Designing a minibinder for a halobacterial Hsp20/alpha crystallin family protein

The target is an Hsp20/alpha crystallin family protein from Halobacteria: METPPELEAAASEREEITITKREYDDEQIIAVDFGPVVGEVELDVVDDTAIVVAGDRQLEFDVPPDADDVTVNDGILTIKN

The starting minibinder is: SRRMTGFNIANQIVALYKQQNGDNLDEKDFEKFVEQTLDGHIKASGMTFSDKQVRIAVKYAKILFRMLKRHQ

Every structure and outcome here comes from a model's prediction, and none from an experiment.

1. Would you estimate that mutating the binder's Ile63 to Tyr improves, impairs or maintains binding? It is predicted to impair it severely. Ile63, on helix 3, rests against the target's strand residues Glu42 and Val53, and with tyrosine the model cannot place the binder reliably. The ring is probably too bulky for that space.

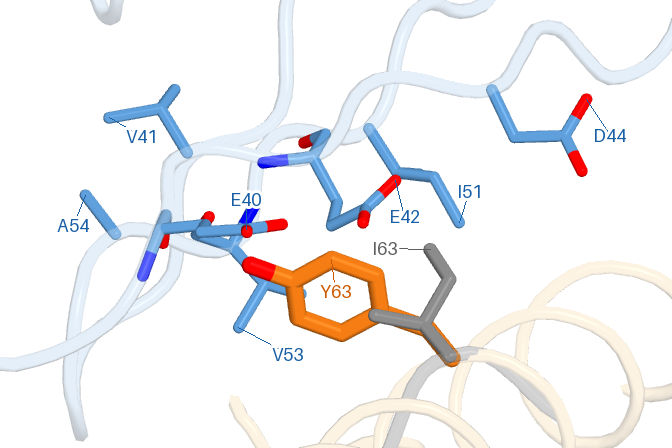
Binder Ile63 to Tyr, with the old side chain in gray, the new one in orange and target residues including Glu42, Ile51 and Val53 in blue. Here and below, any dashes link polar atoms that lie close in one sampled model; some don't hold up in repeat predictions, and the text doesn't count them.

2. Briefly, what does Ile56 to Trp do for binding? It greatly weakens predicted binding. Ile56, also on helix 3, packs against the target's Val46 and Thr49, while the tryptophan variant has no dependable pose. A large double ring may not fit where a compact, branched side chain does.

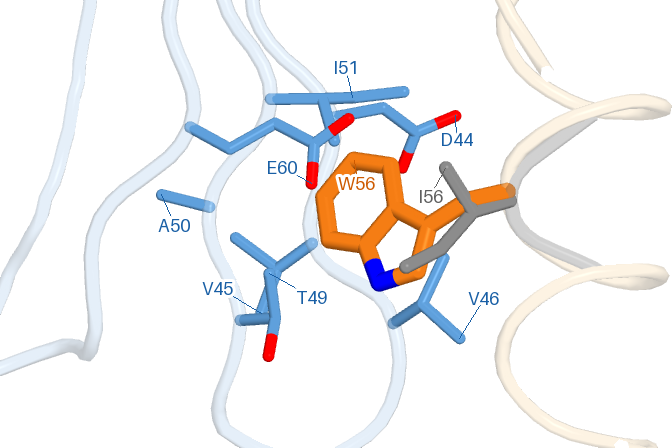
Binder Ile56 to Trp, near target Val46, Thr49 and Ile51.

3. Is Phe7 to Val, together with Lys52 to Ala, expected to increase affinity? No, a large decrease is expected. Phe7, on helix 1, lies against the target's Val53, Asp56 and Gln58, and Lys52, on helix 3, hydrogen-bonds to target Thr49. Shortening both leaves the binder's placement uncertain, and this round cannot tell us which loss matters more.

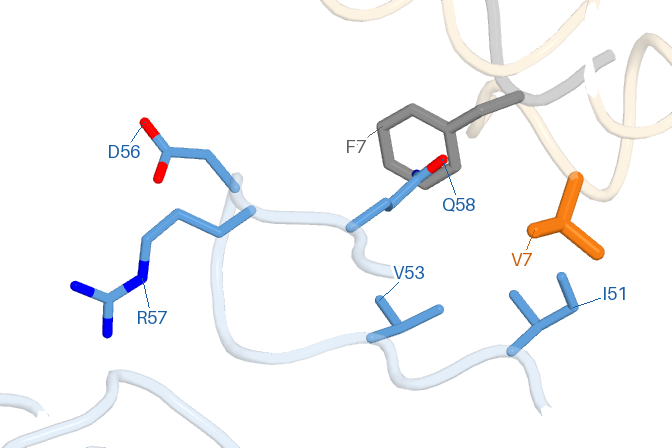
Binder Phe7 to Val, near target Val53, Asp56 and Gln58.

4. Does Arg3 to Ser reduce binding to the target? No, it increases predicted binding, and this variant becomes the running best. Arg3, on helix 1, has no lasting contact with the target, whereas serine hydrogen-bonds to target Glu60. A short hydroxyl seems better placed to meet that carboxylate than a long, flexible arginine, despite the arginine's complementary charge.

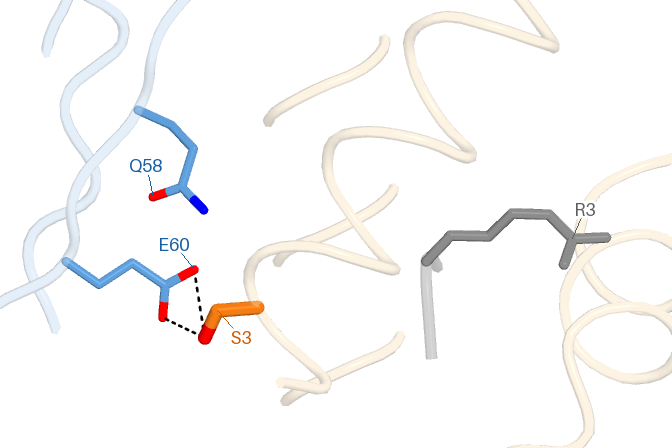
Binder Arg3 to Ser, near target Gln58 and Glu60.

5. With Ser3 in place, is the Ile63 to Tyr variant worse at binding than the running best? Yes, it is predicted to be far worse. Isoleucine's packing against target Glu42 and Val53 again gives way to an unreliable pose. The added hydrogen bond on helix 1 apparently cannot offset a poor fit on helix 3.

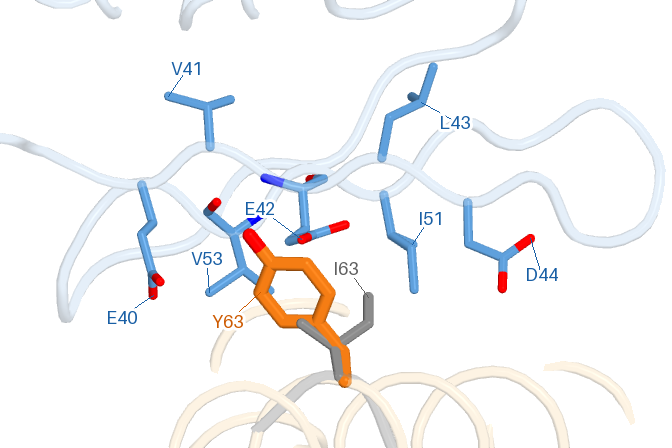
Binder Ile63 to Tyr, near target Glu42, Asp44, Ile51 and Val53.

6. Is Lys52 to Phe an upgrade over the running best? No, it is a steep downgrade in computed binding. Lys52 now lies against target Asp47 as well as hydrogen-bonding to target Thr49, and with phenylalanine no convincing complex emerges. The ring offers neither a hydrogen bond donor nor a positive charge, which plausibly makes it a poor partner for this polar, acidic spot.

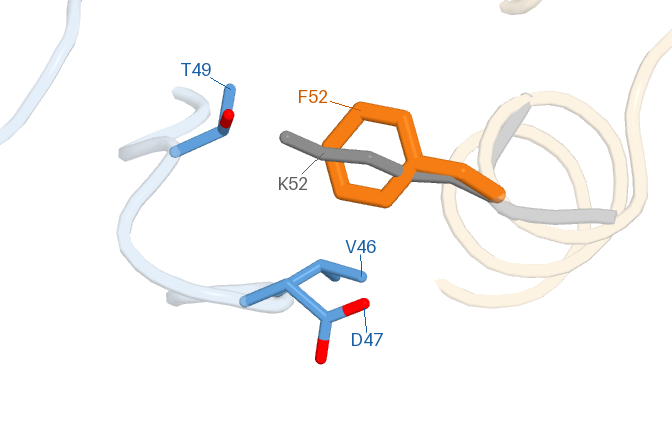
Binder Lys52 to Phe, near target Val46, Asp47 and Thr49.

7. Would you estimate that Met4 to Gln with Met67 to Ala improves, impairs or maintains binding? Predicted binding is roughly maintained, and the pair is not carried forward. On helix 1, either residue at position 4 only grazes target Gln58. On helix 3, alanine gives up Met67's packing against target Glu40, Glu42 and Val53. Elsewhere, binder Lys52 loses touch with target Asp47, and binder Arg70 loses its salt bridge to target Glu40. In return, binder Ser3 gains a hydrogen bond to target Gln58, and binder Ile56 reaches target Glu60. The gains and losses may simply cancel.

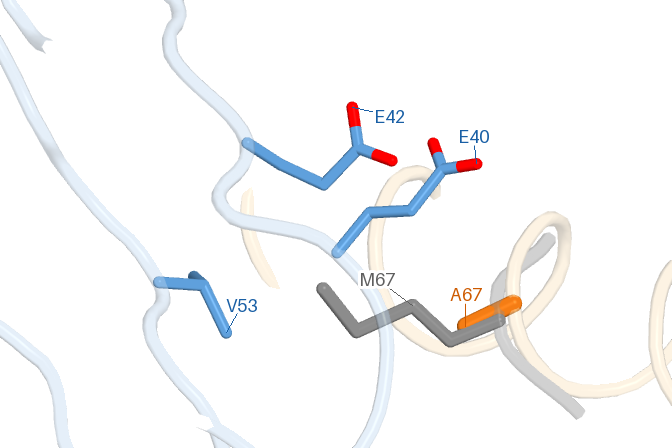
Binder Met67 to Ala, near target Glu40, Glu42 and Val53.

8. In short, what does Ser3 to His mean for binding? It means a large predicted loss. Serine hydrogen-bonds to target Glu60, but with histidine the model cannot settle on a bound arrangement. Histidine can form hydrogen bonds too, as can the original arginine, so serine's advantage probably lies in its small size and geometry.

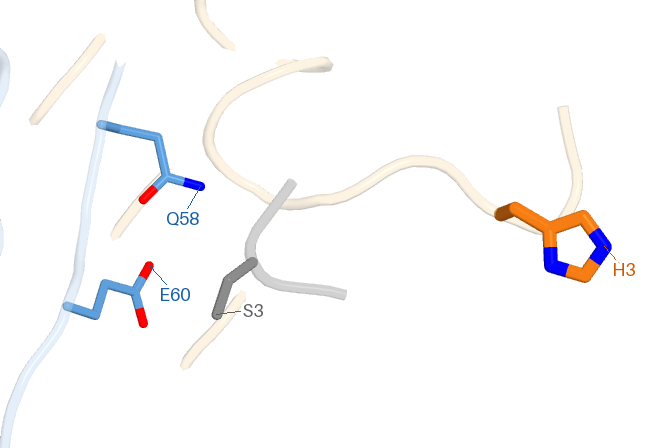
Binder Ser3 to His, near target Gln58 and Glu60.

9. Is Ile56 to Ala expected to increase affinity for the target? No, a sharp decrease is expected. In the running best, Ile56 sits against target Val46 and Ile51, and the alanine variant cannot be positioned with confidence. A methyl group is probably too short to cover those hydrophobic residues. Taken with round 2, this suggests a site that wants an intermediate size.

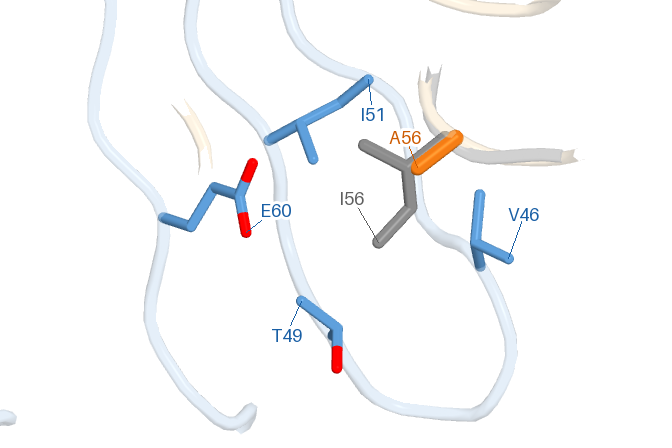
Binder Ile56 to Ala, near target Val46, Thr49 and Ile51.

10. Does Phe7 to Arg, combined with Lys52 to Thr, reduce binding? Yes, modelled binding falls a long way. Beforehand, Phe7 spans target Val53, Asp56, Arg57 and Gln58, while Lys52 meets target Asp47 and Thr49. Afterward there is no trustworthy pose. Arginine may be a poor substitute for a nonpolar ring, and threonine lacks lysine's reach and charge, but their effects cannot be separated here.

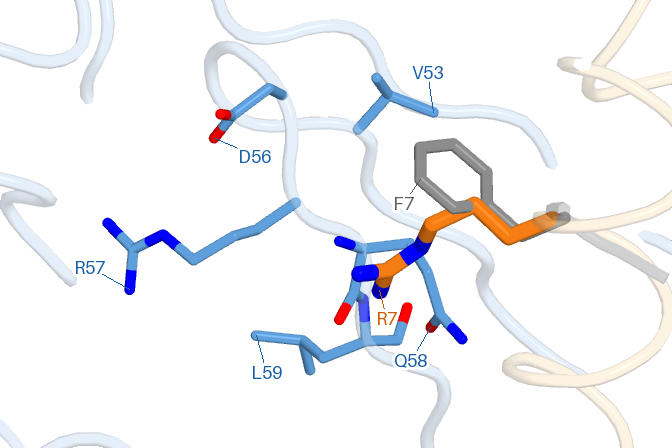
Binder Phe7 to Arg, near target Val53, Asp56, Arg57 and Gln58.

11. Is the Lys59 to Arg variant worse at binding than the running best? No, it is predicted to be better, and it takes over as the running best. On helix 3, arginine keeps lysine's packing against target Asp44 and Val46 and the salt bridge to that aspartate. It also hydrogen-bonds to the backbone of target Val45. The gain likely comes from its broad guanidinium group, which can engage a carboxylate and a strand's backbone at once.

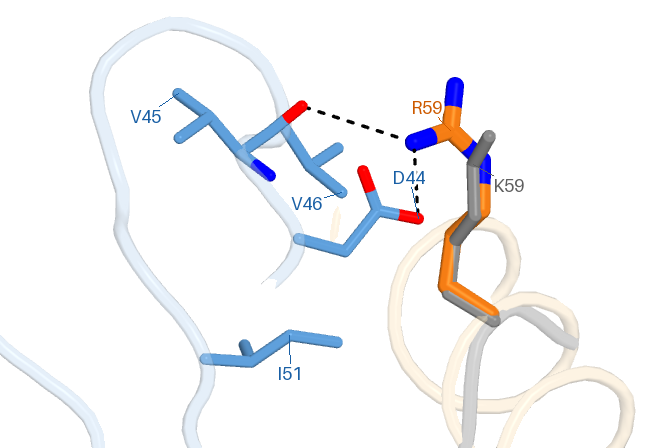
Binder Lys59 to Arg, near target Asp44, Val45 and Val46.

12. Is Met4 to Glu, with Gln19 to Ala, an upgrade over the running best? Yes, it is a predicted upgrade, and both mutations are carried forward. Met4 packs against target Gln58 at this stage, whereas glutamate only brushes it, and neighbouring binder Ser3 gains a hydrogen bond to that glutamine. Position 19, further along helix 1, makes no persistent target contact before or after. The new hydrogen bond may contribute, and alanine generally favors helices, but neither mutation can claim the credit alone.

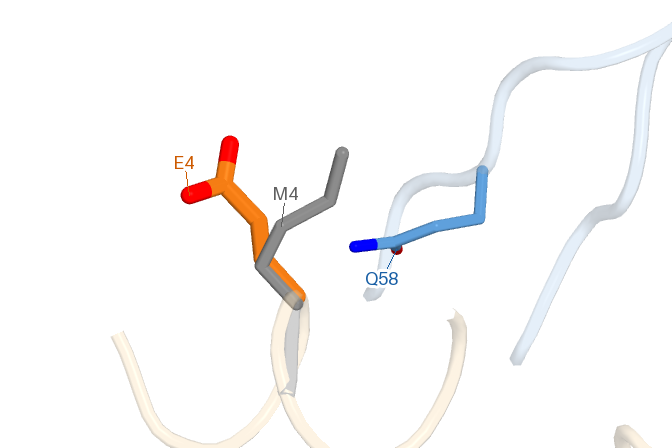
Binder Met4 to Glu, near target Gln58.

13. Would you estimate that Glu4 to Gln with Phe7 to Ile improves, impairs or maintains binding? It is predicted to impair it badly. Position 4 loses its faint contact with target Gln58. Ile7 still touches that glutamine but misses target Val53, Asp56 and Arg57, which the ring reaches. Binder Ser3 also loses its hydrogen bond to target Gln58 and its packing against target Glu60, and binder Arg55 comes off target Val46. The missing ring is a plausible cause, though the paired mutations leave that open.

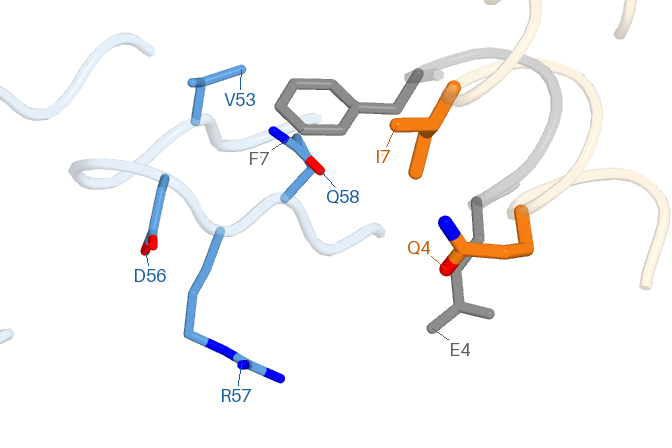
Binder Phe7 to Ile and Glu4 to Gln, near target Val53, Asp56, Arg57 and Gln58.

14. Briefly, how does Ile56 to Thr affect binding? It sharply lowers computed binding. Ile56 now nestles among target Val46, Thr49 and Ile51, and threonine leaves the pose in doubt. Threonine is branched like isoleucine but smaller and polar, so branching alone seems insufficient on this largely hydrophobic patch.

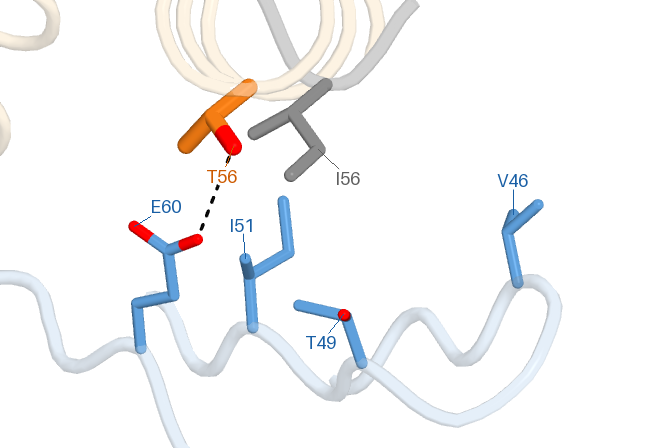
Binder Ile56 to Thr, near target Val46, Thr49 and Ile51.

15. Is His71 to Asn expected to increase affinity? No, little change is expected, and the running best keeps its histidine. Near the end of helix 3, His71 leans on and hydrogen-bonds to the target's loop residue Glu40, which asparagine hardly reaches. This peripheral contact appears to add little.

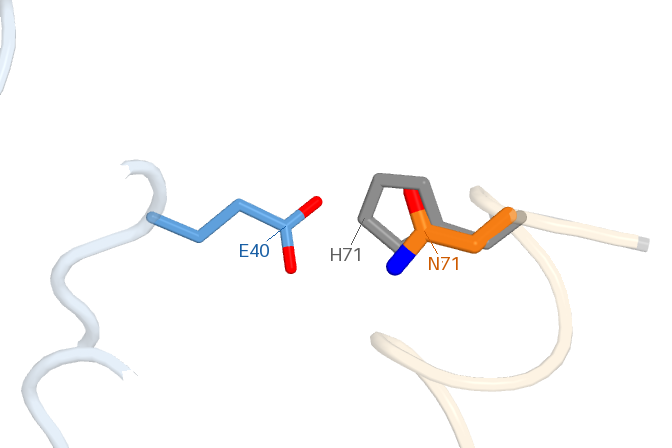
Binder His71 to Asn, near target Glu40.

16. Does Phe7 to Gln reduce binding to the target? Yes, it greatly reduces predicted binding. Of the ring's contacts with target Val53, Asp56, Arg57 and Gln58, glutamine keeps only the last. Binder Ser3 and Arg55 also lose the same contacts as in round 13. Because this mutation comes alone, it points to position 7 itself, whose ring seems both to cover its own patch and to help seat the rest of the binder.

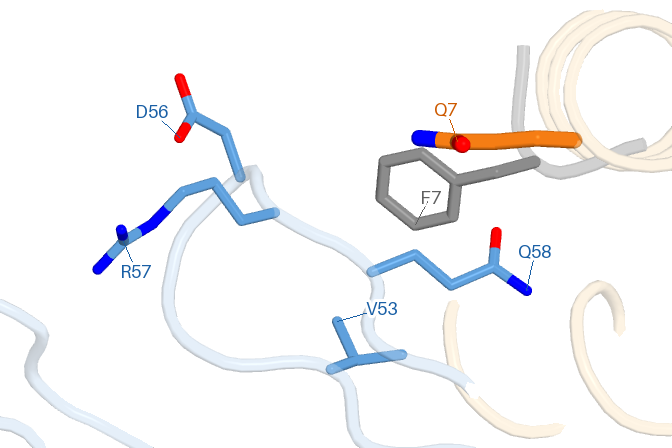
Binder Phe7 to Gln, near target Val53, Asp56, Arg57 and Gln58.

The best design overall is the one from round 12, carrying Arg3 to Ser, Met4 to Glu, Gln19 to Ala and Lys59 to Arg. It is predicted to bind far better than the starting design, with a confidently modelled interface.

Its sequence is: SRSETGFNIANQIVALYKAQNGDNLDEKDFEKFVEQTLDGHIKASGMTFSDKQVRIAVRYAKILFRMLKRHQ

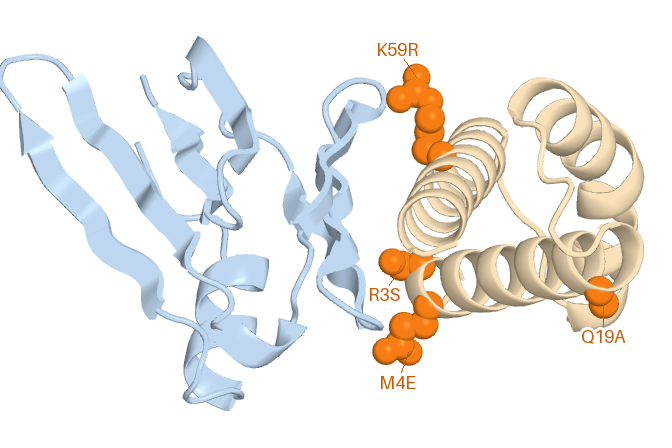
The whole final complex, with the target in pale blue, the binder in pale orange and the side chains that differ from the start as orange spheres.

So what does this target want from a binder? The predictions favor closely fitted hydrophobic side chains over the target's strand residues Val46, Ile51 and Val53. That means phenylalanine at binder position 7 and isoleucine at 56 and 63. Binder Tyr60 shares this surface and hydrogen-bonds to target Gln58 and Glu60, although no round tests it.

Around that core, the predictions favor hydrogen bond donors and positive charges that suit an acidic surface: a small serine at binder position 3 for target Gln58 and Glu60, lysine at 52 for target Thr49, and arginine at 59 for target Asp44 and the Val45 backbone. Binder Arg55 and Arg70, also untested, add salt bridges. Binder position 71 appears more forgiving, as do 4 and 67, though those are changed only in paired mutations.

The predictions weigh against bulky rings at binder positions 3, 52, 56 and 63, against a small or polar residue at 56, and against giving up the aromatic ring at 7.